A phenylalanine sits on a loop near the start of the target's chain, offering its aromatic ring to a partner. The target is an antitoxin Xre/MbcA/ParS-like toxin-binding domain-containing protein from Pseudoalteromonas, possibly just one domain of it, and the partner is a 70-residue minibinder with two helices. All structures and outcomes here are computed, not measured in the lab.

Target: MSNSTFQLDFLYIVTNGKLSKYSSPLEEINYVEKGVNTEVLEAISKLLKWELGLVANIIGVKKSSLLRKSTKLLNKKVSENAIEITKLSEFGLNYFGNIDNWNHWLNTPNLNFEGQPPLRVIDKIRGRELIRGVIHRLKYGYTA

Starting design: MTVDELFEEFRRLGEQFEREFRELERERESRGDSEEGDEEFERELRRLERIFERRQRRIARELFRVLLSN

The predicted pose of the binder on its target:
């Protein structure tokens, strides 16, 4: 059984080592309080193979704010969303094996999502909770 | 290196980790089951995980640079 922790650390990649899967909740909170750098969103876009506009929409910033060629710190709400999308995508990659499979699942209509693709709800806290729950059931089977 | 080459390097590192993990399992089984053997296995596994985590972090830092260097 391979329940080892050997997997890519998406937080470490997109934050250039400022956070990792070993960061404490307080370290994560402090990073979010300072604000996520716009370069993090660009890294997320390229790592996940998502158009920058899609990243902007999911995380809750205007795409124009990202095109201004300035390194800016994003507000706390946007910063939290960026961190949570990164963590969710690492979780999804772990189950689906690679980025293409993760993206395929996100874009495939799914009965657990009332026939919509899971991507439709990924920008919502409750949607991300549903995504985690569905993947957990796929990984371990249904729990009564 | 390219993004694809870095992902391939990570994949190869994972395969090496799996091989070394299986070696640890075989060594534990060859000595029989015991609480002391299980504790030693866990220590050896944590040591292996730390070594491979360091290696993966080098790949991750290079990935960040390549992703942003378009």
């Amino acid at each position: 059984m391979s329940n080892s922790t050997f997997q890519l650390d998406f937080l470490y990649i997109v934050t250039n080592g400022k956070l990792s899967k070993y960061s404490s909740p307080l370290e994560e909170i402090n990073y979010v309080e300072k604000g996520v750098n716009t370069e993090v969103l660009e890294a997320i876009s390229k790592l996940l193979k998502w158009e920058l506009g899609l990243v902007a929409n999911i995380i809750g910033v205007k795409k124009s704010s990202l095109l201004r060629k300035s390194t800016k710190l994003l507000n706390k709400k946007v910063s939290e969303n960026a961190i949570e999308i990164t963590k969710l995508s690492e979780f999804g990659l772990n189950y689906f094996g690679n980025i293409d499979n993760w993206n395929h699942w996100l874009n495939t209509p799914n009965l657990n999502f009332e026939g919509q693709p899971p991507l439709r709800v990924i920008d919502k806290i409750r949607g991300r909770e549903l995504i985690r729950g569905v993947i957990h059931r796929l990984k371990y089977g249904y729990t009564a | 290196m390219t993004v694809d080459e870095l992902f391939e390097e990570f994949r190869r590192l994972g395969e090496q980790f799996e091989r070394e993990f299986r070696e640890l399992e075989r060594e534990r089984e060859s000595r029989g089951d015991s609480e002391e053997g299980d504790e030693e296995f866990e220590r050896e596994l944590r040591r292996l995980e730390r070594i491979f985590e360091r290696r993966q972090r080098r790949i991750a830092r290079e990935l960040f640079r390549v992703l942003l260097s378009n």

## Variant 1: F10W, L13Y, E53M

Would you expect these three binder swaps to destabilise the complex?

Prediction: No, stability likely stays about the same.

In helix 1, the binder's F10 lies against target F6, Q7 and L8, while W10 keeps only L8. Y13 gives up the leucine's contact with F6. In helix 2, M53 loses a salt bridge to target K21 and a contact with Y22, but also removes a negative charge near target D9. Losses and relief may cancel. The starting design stays.

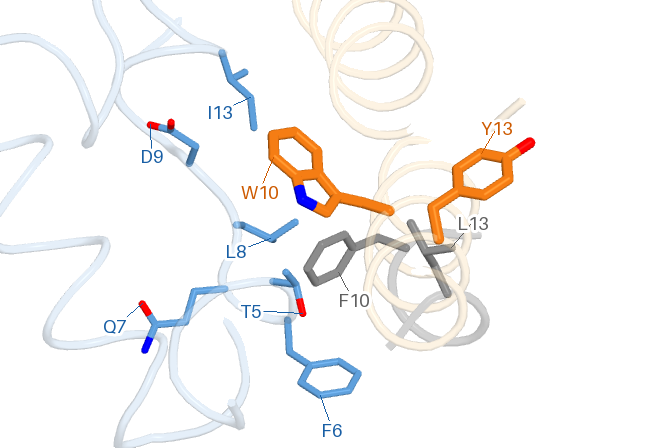
F10W and L13Y near target F6, Q7 and L8, with old side chains gray, new ones orange and target residues blue. Dashes in these pictures mark polar contacts in a single prediction; some don't hold up in repeat predictions, and the text doesn't count them.

## Variant 2: F10Y, E53I, A60V

What's the effect of F10Y, E53I and A60V on binding?

Prediction: Negative.

The variant cannot be placed reliably on the target. It adds a hydroxyl beside target F6 and L8, removes the salt bridge to K21, and sets a branched valine where alanine meets target Y12 and I13. Any of these could be responsible, and none is kept.

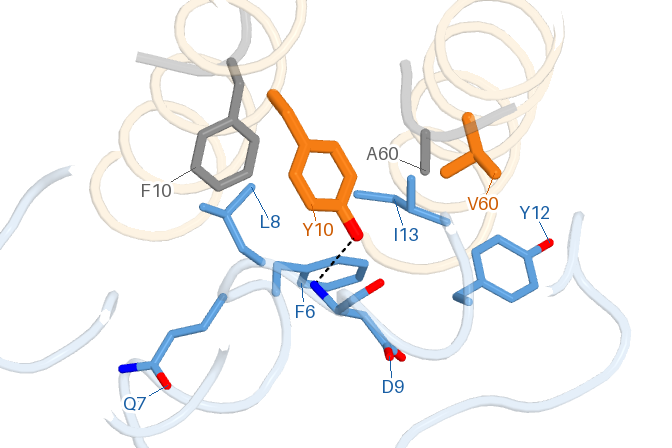
F10Y and A60V with target F6, L8, Y12 and I13.

## Variant 3: E18K

True or false: with E18K, the binder no longer binds as well as the best design so far.

Prediction: False; it binds about as well.

The binder's E18, in helix 1, only grazes target S4, and lysine finds no lasting partner. Charge seems to matter little this far out, and the swap is dropped.

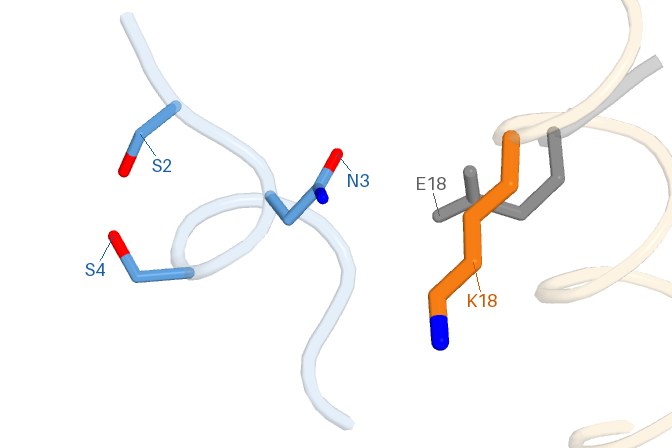
E18K beside target S2, N3 and S4.

## Variant 4: A60M

Should I expect A60M to boost binding?

Prediction: Yes, a large boost is likely.

Alanine at this helix 2 position touches target Y12 and I13. Methionine keeps both and also reaches D9, so its long, flexible, nonpolar side chain probably fills space that alanine leaves empty. Elsewhere, the binder's E53 no longer sits near the like charge of D9, while its L13 loses target F6 and its F17 loses S4. This becomes the best design so far.

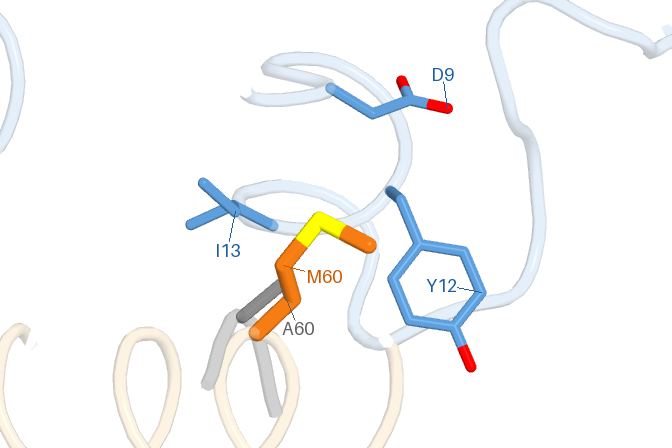
A60M among target D9, Y12 and I13.

## Variant 5: E18L, R61K, L68Q

Where does this variant land relative to the best design so far?

Prediction: Far below it.

No dependable arrangement of the complex emerges. Beforehand, the binder's E18 just brushes target M1, R61 rests on Y12, and L68 covers E39, E42 and A43. Shortening residue 61 or making residue 68 polar could weaken the grip of helix 2, but the effects cannot be separated. All three are discarded.

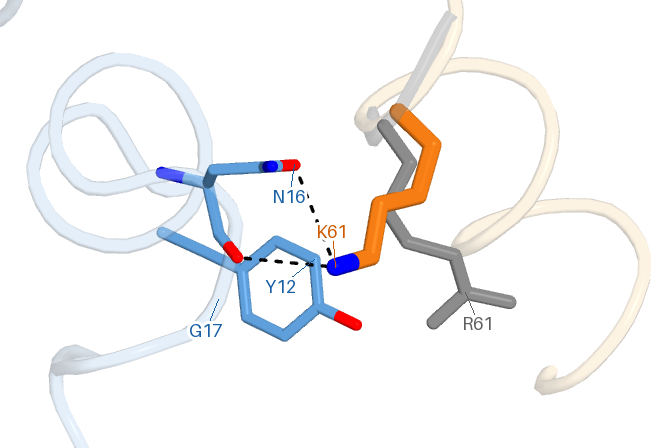
R61K near target Y12, N16 and G17.

## Variant 6: F41Y

Can F41Y be regarded as beneficial for engaging the target?

Prediction: No, it is strongly detrimental.

The binder's F41, in helix 2, makes no regular contact with the target, yet the tyrosine version has no convincing bound position. Contacts do not explain this, though the hydroxyl might disturb the binder's own fold. F41 stays.

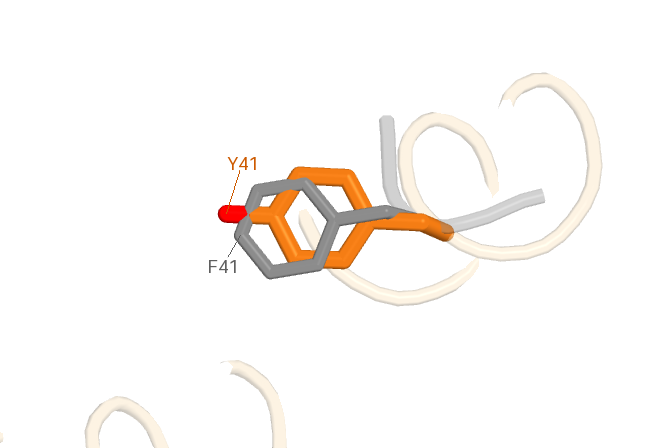
F41Y laid onto the earlier design's pose, with no target residue close enough to draw.

## Variant 7: F17Q

Would you expect F17Q to destabilise the complex?

Prediction: No, little change is likely.

Phenylalanine and glutamine both touch target F6 from this spot in helix 1, which suggests that an aromatic ring is optional here. The swap is not carried forward.

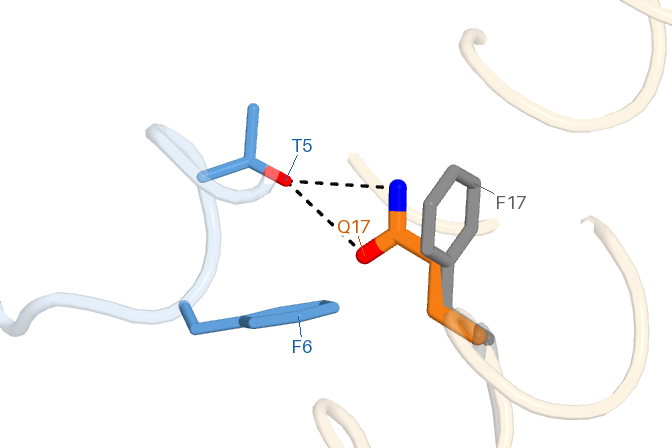
F17Q next to target T5 and F6.

## Variant 8: Q56M

How does Q56M affect binding?

Prediction: Negatively.

In the best design so far, Q56 in helix 2 leans on target F6, whereas methionine merely skims T5. The binder's F7 gains target I99, but its F64 loses A43. A polar amide may suit the exposed backbone of this target loop better than a greasy chain does. Q56 stays.

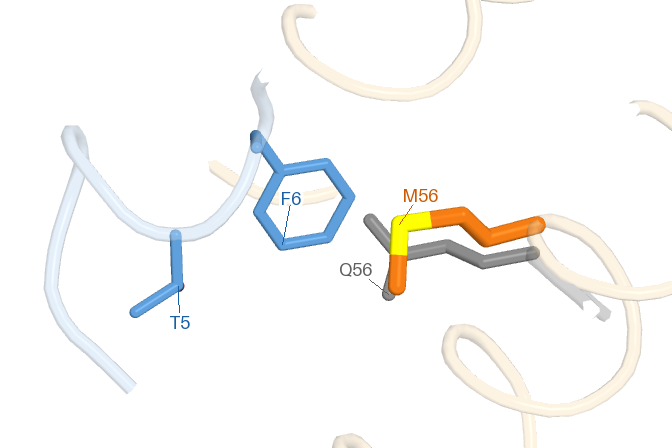
Q56M beside target T5 and F6.

## Variant 9: M60D

True or false: with M60D, the binder falls short of the best design so far.

Prediction: True, it binds far less well.

Methionine spans target D9, Y12 and I13, and with aspartate the binder has no reliable placement. A short, charged side chain probably cannot cover that mostly nonpolar patch, and it may repel D9. M60 stays.

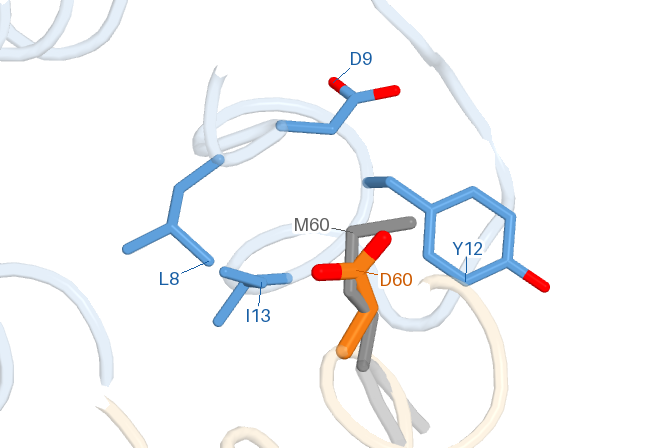
M60D with target L8, D9, Y12 and I13.

## Variant 10: F17V, F52H, L67F

Should I expect these swaps to strengthen binding?

Prediction: No, expect a steep decline.

The complex becomes too uncertain to read new contacts. The binder's F17 and F52 both meet target F6, so that ring's partners turn smaller or more polar together. Meanwhile, a rigid ring replaces L67 against target K46 and L47. No single swap can be blamed, and all are dropped.

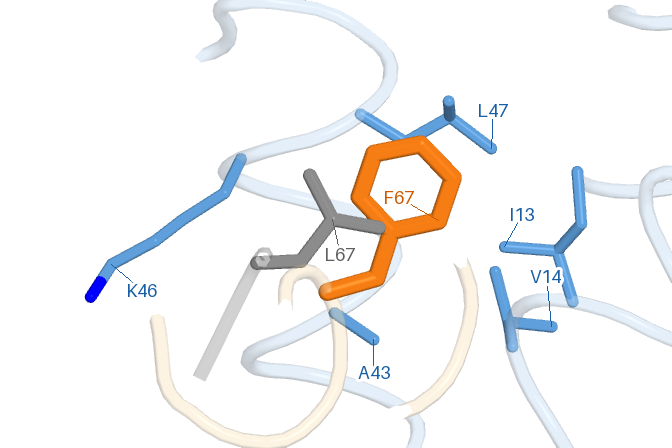
L67F laid onto the earlier design's pose, near target A43, K46 and L47.

## Variant 11: F52Q

Where does F52Q land relative to the best design so far?

Prediction: Below it.

Glutamine still reaches target F6 from helix 2, but probably makes a poorer partner than a broad nonpolar ring. The same substitution is tolerated at binder position 17, so two residues touching one target ring need not matter equally. F52 stays.

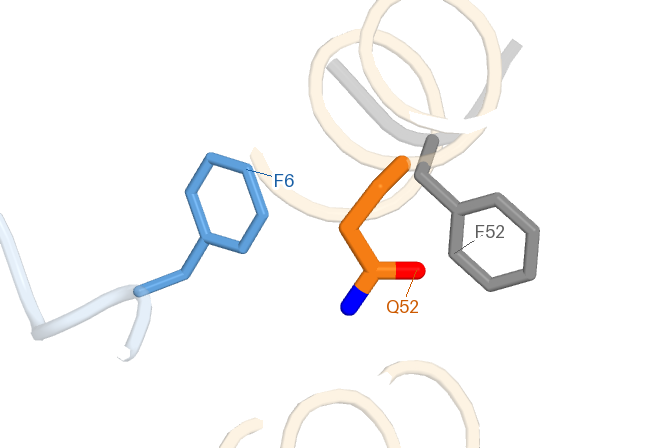
F52Q against target F6.

## Variant 12: F21K

Does F21K help the binder engage the target?

Prediction: Yes, it is beneficial.

Neither side chain at this helix 1 position holds a contact with the target, so the interface does not explain the gain. Lysine may simply suit the binder's glutamate-rich surroundings. F21K joins A60M in the best design so far.

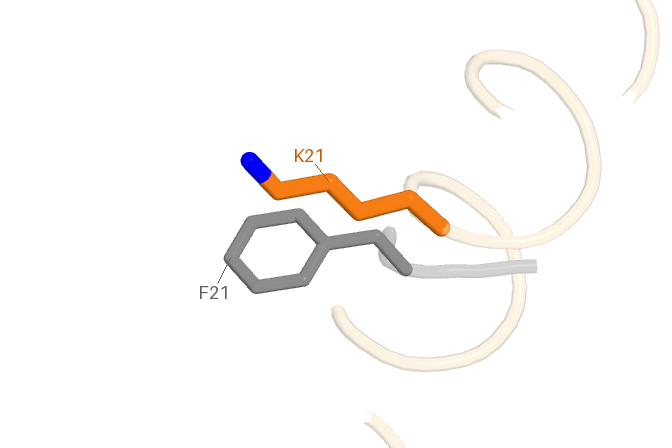
F21K, with no target residue near enough to be shown.

## Variant 13: L67M

Would you expect L67M to make the complex less stable?

Prediction: No, it likely stays about as stable.

Near the end of helix 2, leucine rests against target K46 and L47. Methionine keeps both, adds A43 and makes a backbone hydrogen bond to K46, while the binder's F64 loses target I13. Either flexible nonpolar residue seems to serve, and L67 is retained.

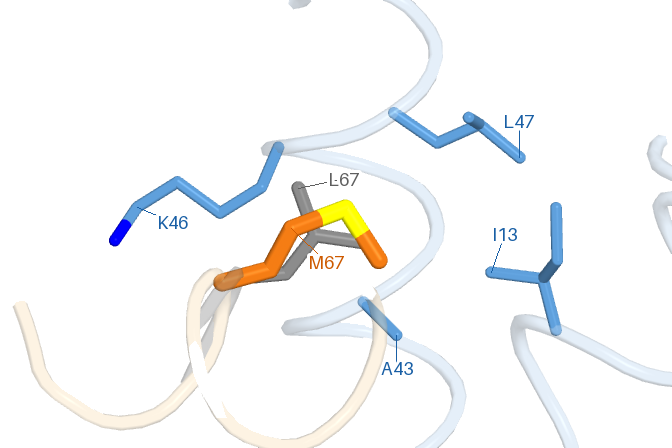
L67M among target I13, A43, K46 and L47.

## Variant 14: F7W, R57D, F64L

What's the effect of F7W, R57D and F64L on binding?

Prediction: Strongly negative.

The binder finds no trustworthy position. Beforehand, its F7 touches target L8 and L47, R57 lies along Y12, and F64 spans I13, V14, N16 and A43. The swaps enlarge one ring, reverse a charge and shrink a widely connected side chain, all plausible costs. None is kept.

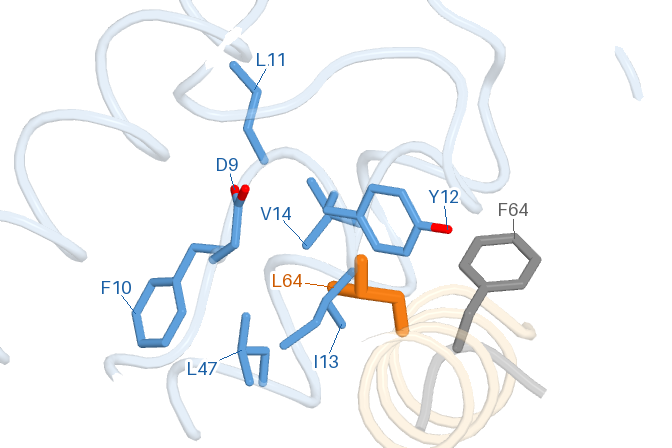
F64L laid onto the earlier design's pose, near target Y12, I13, V14 and L47.

## Variant 15: F17W, R57H, L68I

True or false: with these swaps, the binder no longer matches the binding of the best design so far.

Prediction: False; it binds better.

Tryptophan keeps target F6 and extends to M1. Histidine stays against Y12, and isoleucine holds E39 and A43 but lets go of E42. Elsewhere, the binder's L13 regains F6 and its E49 meets M1. Its R61 trades side-on contact with target Y12 for a hydrogen bond and loses N16. Fuller cover of the target's first loop may help, though no swap can be credited alone. All three enter the best design so far.

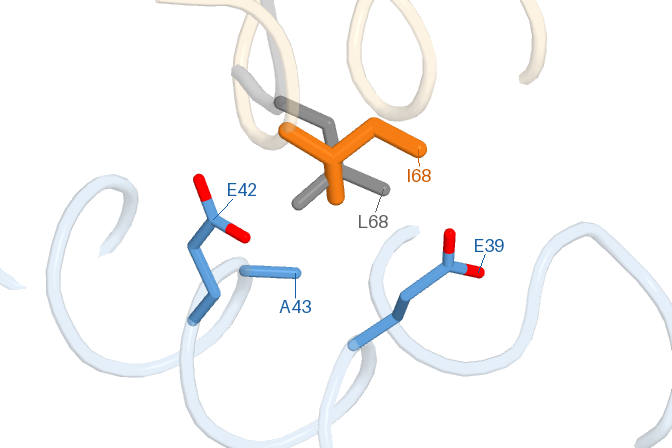
L68I beside target E39, E42 and A43.

## Variant 16: L45F

Should I expect L45F to boost binding?

Prediction: No, expect essentially no change.

Neither leucine nor phenylalanine at this helix 2 position settles against the target, so the extra bulk apparently adds nothing. L45 stays.

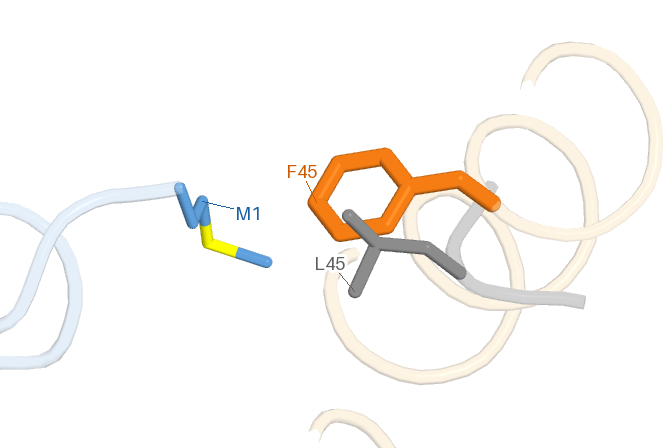
L45F with target M1.

## What this target wants

The best design overall is variant 15, carrying F17W, F21K, R57H, A60M and L68I. It is predicted to bind far better than the start, with a confidently modelled interface.

Final design: MTVDELFEEFRRLGEQWEREKRELERERESRGDSEEGDEEFERELRRLERIFERRQHRIMRELFRVLISN

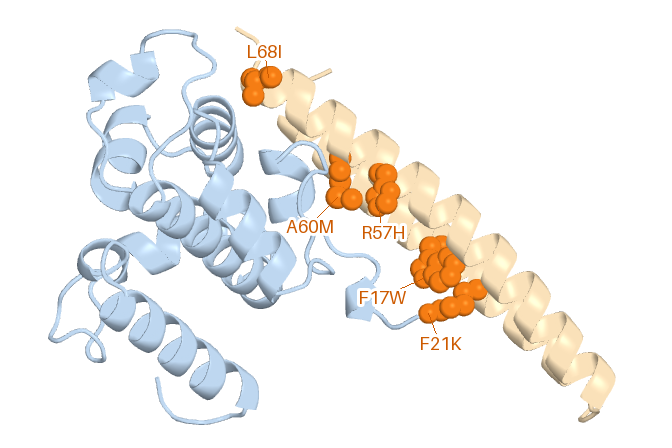
The final complex, with the target pale blue, the binder pale orange and side chains that differ from the start as orange spheres.

The predictions favor a long nonpolar side chain at binder position 60, covering target Y12 and I13. Methionine there gives the clearest gain. Around target F6, they favor phenylalanine over glutamine at binder position 52 and glutamine over methionine at 56, where the final design also hydrogen-bonds to the backbone of target T5. Binder position 17 is more permissive.

The binder's F7, F10, L13, L63, F64 and I68 supply further nonpolar contact, and H57 and R61 attend target Y12, though none of these is tested alone. Binder position 67 accepts leucine or methionine against target K46 and L47.

The predictions argue against aspartate at binder position 60 and against thinning several interface side chains at once. They also favor lysine at binder position 21 and disfavor tyrosine at 41, so even residues away from the target deserve care.